User: Which surface does this minibinder cover on its target, a HypC/HybG/HupF family hydrogenase formation chaperone from Bacillota?

Target: MCLAICGEIKSLELPFARVNVNGIETQINIELVSELKIGDHVLIHAGFAIEKINNEYFDYLNKTFKKMLEEDDYYDK

Starting binder: HAIAEYKRELIRLAREIQKNEELKDPEERRIVHIAIVAALRSGDERALLMIVNAVRSYLANAGSPEARRENLEFFIAFQ

Folding the sequences together gives this model.
Amino acid sequence: MCLAICGEIKSLELPFARVNVNGIETQINIELVSELKIGDHVLIHAGFAIEKINNEYFDYLNKTFKKMLEEDDYYDK
Amino acid sequence: HAIAEYKRELIRLAREIQKNEELKDPEERRIVHIAIVAALRSGDERALLMIVNAVRSYLANAGSPEARRENLEFFIAFQ
Repeated sequence: MCLAICGEIKSLELPFARVNVNGIETQINIELVSELKIGDHVLIHAGFAIEKINNEYFDYLNKTFKKMLEEDDYYDK
Repeated sequence: HAIAEYKRELIRLAREIQKNEELKDPEERRIVHIAIVAALRSGDERALLMIVNAVRSYLANAGSPEARRENLEFFIAFQ
């Protein structure tokens, strides 16, 4: 099972978008998901948007991820 | 030319899954899309064709959760 990464769409230039992932902006391929717009949240796998997610779920994932980083001393790669 | 055709078809099929009201389960969508991404990144003609056919079957089985389960098992094994 792959760890899901979530990001917010900041700009669109098909077939790509710029997304913000925890303060870092990166480029992903969005060809697999229709009707994405700025402000939408997506699950990202291997450089592709694979799913549009709602804001509540995004907030939950982001909050959970930040809490894990604060509570232990994992090496992040 | 065949690789480009299969990639284009996979993109079309992925978008059809997104539109299908019977295929809204997030866990199913993730399994299928991860397999699609793997095929796209491989660039392998055989892998692309296999996944094209598997996704077509998955869409055809949208009304049957039982039949879709076999499709999902294939996608999981492909990864």

Model: It covers a largely hydrophobic patch made of target strand residues H45, F48 and I50, the loop from E31 to S34, and A46 in another loop. The binder's first helix meets the E31 loop, while its second lies across the strands and reaches target L32 and A46. All structures and effects here are computed, with no laboratory measurement behind them. Each variant is compared with the reference, meaning the best design so far.

User: What does I11L+R41S do to the starting binder?

Model: It is predicted to be deleterious. In the reference, binder I11 rests against target E31, and binder R41 lies on target A46 and hydrogen-bonds to its backbone. The variant has no reliable placement. Serine is probably too short to make that bond, though either replacement could be responsible.

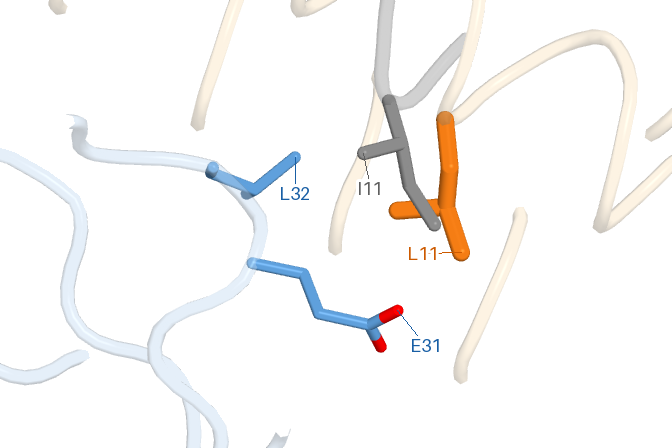
I11L beside target E31 and L32, with the old side chain in gray, the new one in orange and target residues in blue. Only one of the repeated predictions is pictured each time, with dashes for its possible hydrogen bonds; the text goes by what most predictions agree on, which may be fewer bonds.

User: And H33L+A77Q?

Model: Predicted affinity is much higher, and this becomes the reference. Binder position 33, in the second helix, touches target I50 before and after, and leucine plausibly suits that nonpolar neighbor better than histidine. Binder I11 also gains contact with target L32, while binder Q18 leaves target S34 and hydrogen-bonds to the L32 backbone. Position 77, in the fourth helix, has no lasting contact, so H33L is the likelier cause, but it is not isolated.

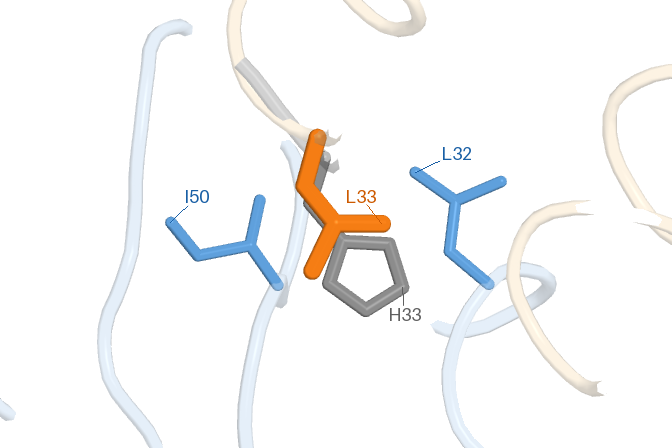
H33L with target L32 and I50.

User: How does A35G+N71L fare?

Model: The pair is predicted to be harmful. These positions, in the binder's second and fourth helices, engage the target steadily in neither design, so contacts do not explain the loss.

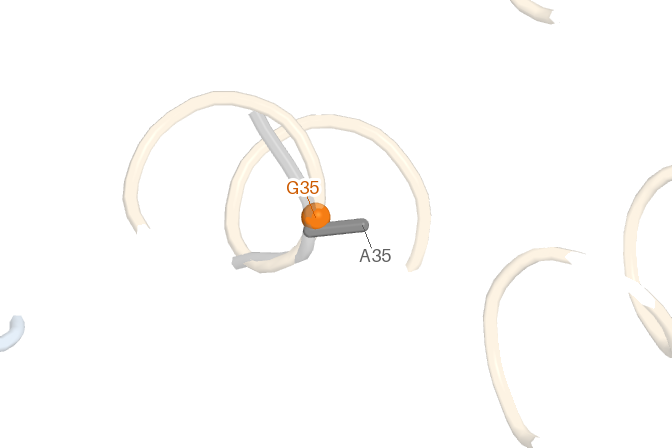
A35G, with no target residue near enough to draw.

User: What about I31A+L33M?

Model: It is predicted to be neutral, and the reference stays. Binder position 31 has no stable partner either way. M33 keeps the contact with target I50 and also reaches target L32, which suggests room for another flexible hydrophobic side chain, without evident gain.

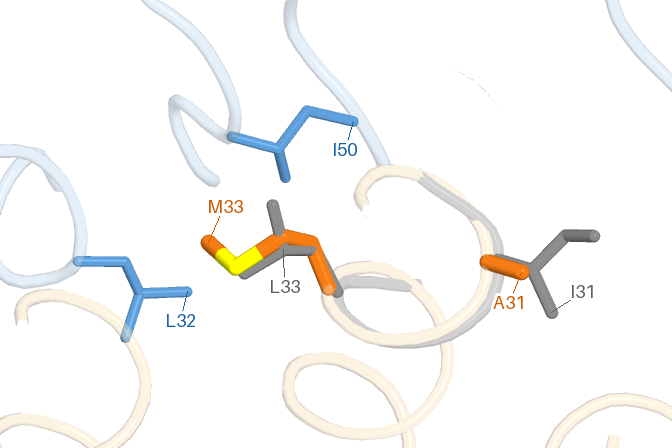
L33M and I31A with target L32 and I50.

User: What happens with E27D+R30M?

Model: These replacements are predicted to be harmless, but bring no advantage and are not kept. In the reference, R30 of the binder's second helix leans on target L43 and forms a salt bridge with target E51. Methionine only grazes target L43 and I50, while binder L33 picks up contact with E51. Position 27 remains without a steady partner. The salt bridge thus seems dispensable in this setting.

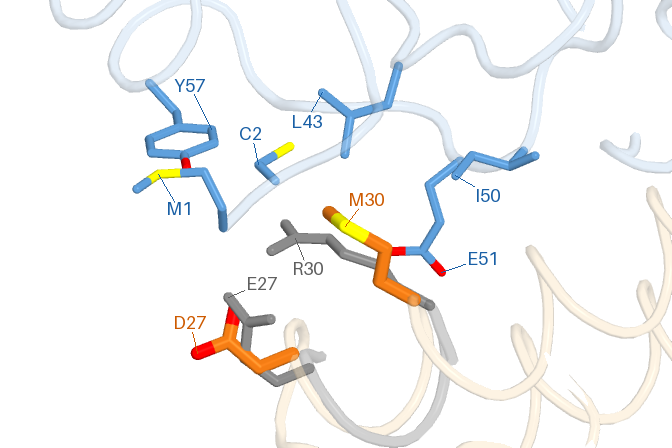
R30M and E27D with target residues including L43, I50, E51 and Y57.

User: And E27I+R41M?

Model: Predicted affinity is much lower, and the binder no longer settles into a dependable position. Methionine's side chain cannot donate the hydrogen bond that binder R41 gives to the target A46 backbone. Since binder E27 has no steady contact, losing R41 is the more plausible cause, although isoleucine at 27 may contribute.

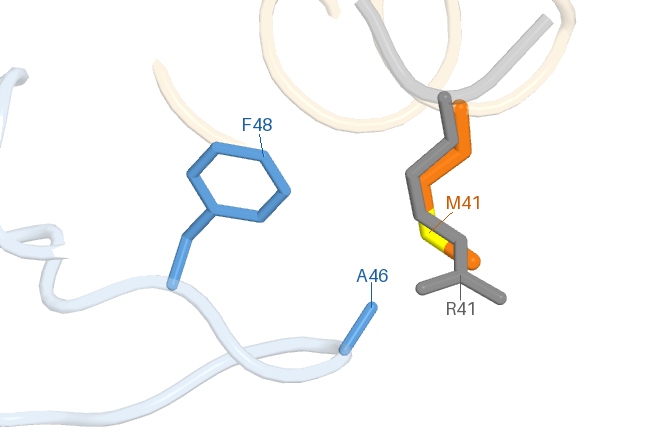
R41M beside target A46 and F48.

User: What is the effect of A14E+R15L+R30A?

Model: It is predicted to be strongly deleterious. No convincing bound arrangement emerges, so only the old contacts offer clues. Binder A14 sits against target L32, where glutamate would press a charge onto a hydrophobic side chain. The variant also removes the arginine at 15 that bonds to the target E31 backbone, and the one at 30 that pairs with target E51. Their effects cannot be separated.

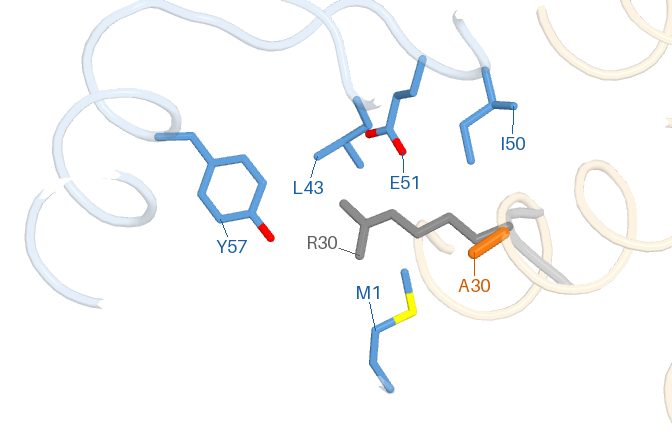
R30A laid onto the earlier design's pose, with target residues including L43, I50 and E51.

User: How about R15Y+Q18M?

Model: This first-helix pair is predicted to be very harmful. Binder Y15 retains a hydrogen bond to the target E31 backbone and adds packing against L32, V33 and S34. Binder M18 still touches target V33 but lacks glutamine's bonds to the backbone of target L32 and I50, and binder I11 slips off L32. The added packing apparently cannot make up for these losses.

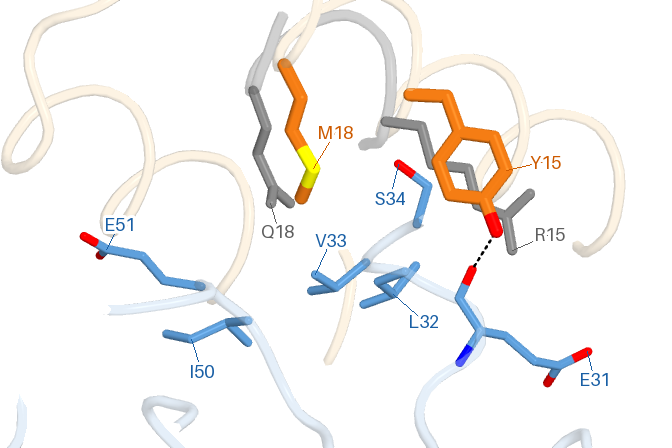
R15Y and Q18M with target E31 through S34, I50 and E51.

User: What does K19H+I34L give?

Model: Lower predicted affinity. Binder position 19 just brushes target S34 with either side chain. Binder L34 lies against target H45, as isoleucine does, and additionally reaches target M1. The contacts offer no clear reason for the decline.

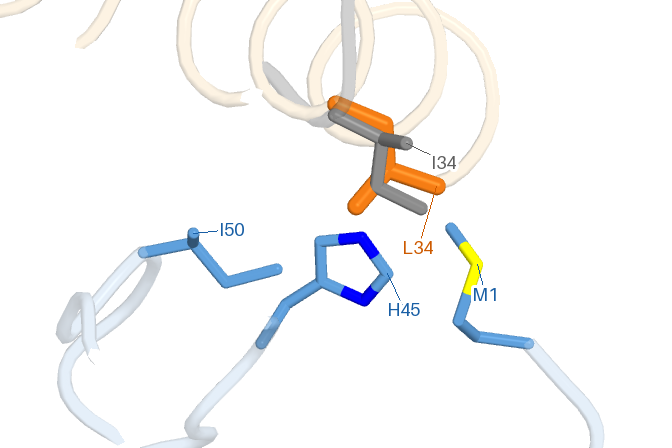
I34L with target M1, H45 and I50.

User: And R15T+R41F?

Model: The variant is predicted to be highly deleterious, and its position on the target is uncertain. The two binder arginines hydrogen-bond to the target backbone, at E31 and A46 respectively. Threonine is much shorter and phenylalanine's side chain has no donor, so both anchors are probably lost.

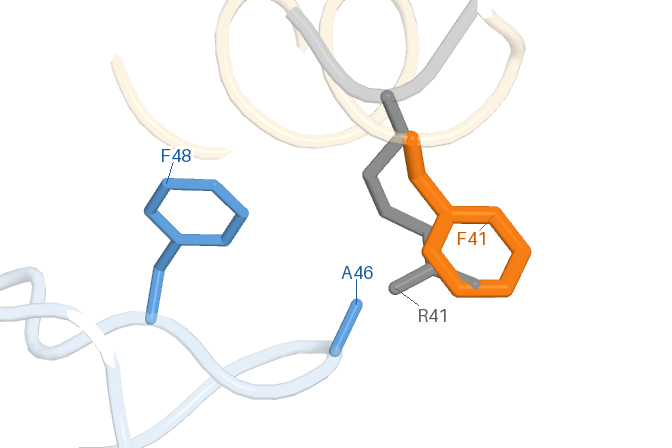
R41F beside target A46 and F48.

User: What comes of A14W+Q18Y+L33M?

Model: Predicted affinity is far lower, with no trustworthy complex to inspect. L33M is tolerated in an earlier variant, which points toward the other replacements. Tryptophan may not fit where binder A14 meets target L32, and tyrosine is unlikely to reproduce the bonds from binder Q18 to the target backbone.

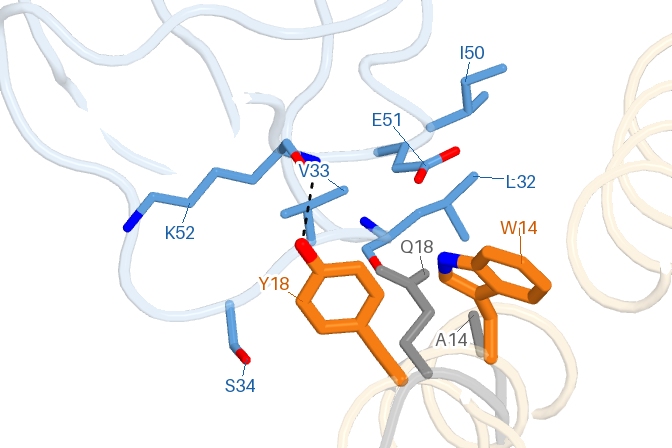
Q18Y and A14W with target residues including L32, V33, S34 and I50.

User: How does E21P+A35G+M50R fare?

Model: It is predicted to be beneficial and becomes the reference, retaining H33L+A77Q. Binder positions 21 in a loop, 35 in the second helix and 50 in the third have no persistent target contact before or after, so direct contacts do not explain the gain. Proline might stiffen the loop, or arginine might suit the binder's surface. A35G also occurs in a harmful pair, so it cannot be called helpful in itself.

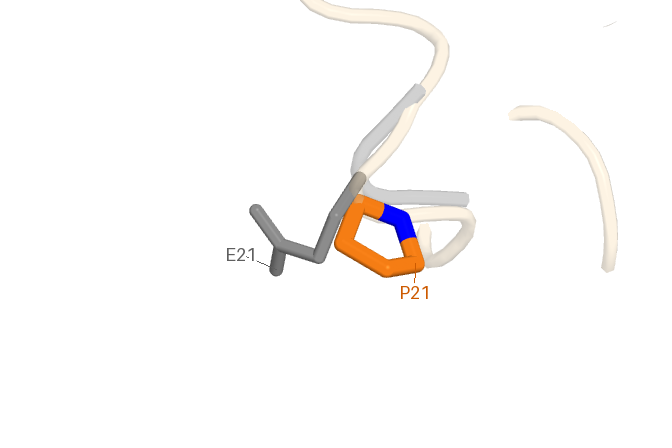
E21P, with no target residue close enough to show.

User: What about P26A+R29F+R30P?

Model: These are predicted to be severely harmful together, leaving no well-defined binding mode. In the reference, binder P26 and R29 only skim target E51, whereas R30 touches target L43, pairs with E51 and now hydrogen-bonds to Y57. Given the earlier tolerance of methionine at 30, distortion of the second helix by proline may matter more than the lost charge.

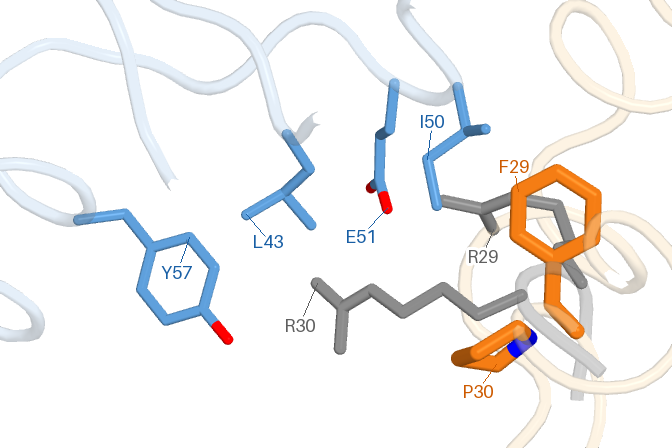
R30P and R29F with target L43, I50, E51 and Y57.

User: And R30A+L33E+I34V?

Model: Predicted affinity is lower. Binder A30 gives up arginine's contacts and only just reaches target I50. Binder E33 still lies on I50 but brings its negative charge close to target E51, a likely repulsion, while V34 keeps contact with target H45. Binder R29 gains a salt bridge to E51, and binder Q18 gains contact with target V33 and a bond to the I50 backbone, which may cushion the loss.

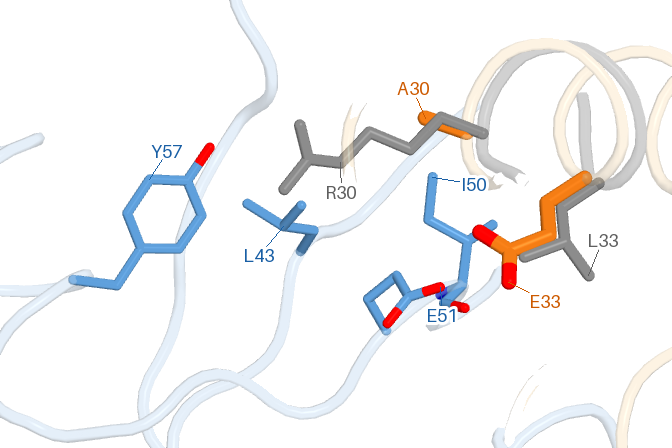
R30A and L33E with target L43, I50, E51 and Y57.

User: What does A14W+R30Y+L33F do?

Model: It is predicted to be strongly deleterious, and the binder cannot be placed with confidence. Aromatic rings replace side chains that face target L32, L43 and I50, respectively. Crowding is a reasonable guess, particularly as both variants containing A14W fare badly, though neither tests it alone.

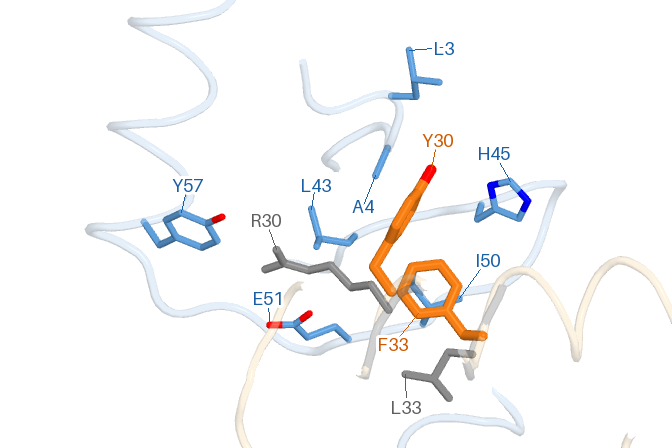
R30Y and L33F laid onto the earlier design's pose, with target residues including L43, H45, I50 and E51.

User: How about A14G+I34M+I36R?

Model: Predicted affinity is much lower, and the bound position is unresolved. Binder A14 and I36 both meet target L32 in the reference. Glycine removes a methyl group and tends to loosen helices, while arginine brings bulk and charge, so the pair probably spoils that hydrophobic contact. I34M may also alter the fit against target H45.

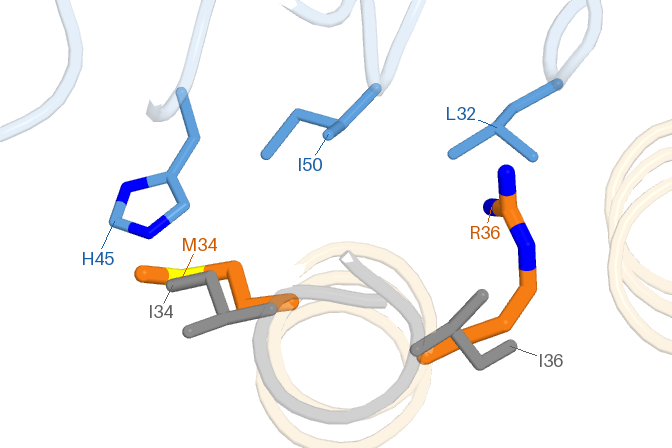
I34M and I36R laid onto the earlier design's pose, with target L32, H45 and I50.

User: Which design is best overall, and what does this target want from a binder?

Model: The best carries E21P+H33L+A35G+M50R+A77Q, with a confidently modelled interface and much higher predicted affinity than the start.

Its sequence is: HAIAEYKRELIRLAREIQKNPELKDPEERRIVLIGIVAALRSGDERALLRIVNAVRSYLANAGSPEARRENLEFFIQFQ

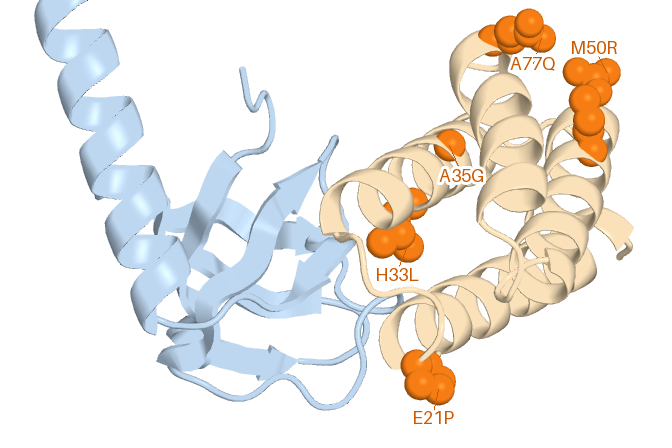
The whole final complex, with the target in pale blue, the binder in pale orange and side chains that differ from the start as orange spheres.

The predictions favor a hydrophobic center built from aliphatic side chains. Binder I11, a small A14, I36 and L40 surround target L32, while binder I34, V37 and L40 cover target H45 and F48. Against target I50, binder position 33 is well served by leucine, with methionine tolerated.

Around that center they favor long hydrogen-bond donors that reach the target backbone: binder R15 to E31, Q18 to L32 and R41 to A46. Binder R30 engages target L43, E51 and Y57, though it appears more replaceable.

They disfavor variants that remove those backbone bonds, put bulk or charge against target L32, place an acid beside target E51, or introduce proline at binder position 30. Extra contacts alone do not ensure higher predicted affinity, and positions away from the interface can matter. Because every variant combines replacements, each single-position preference remains an inference.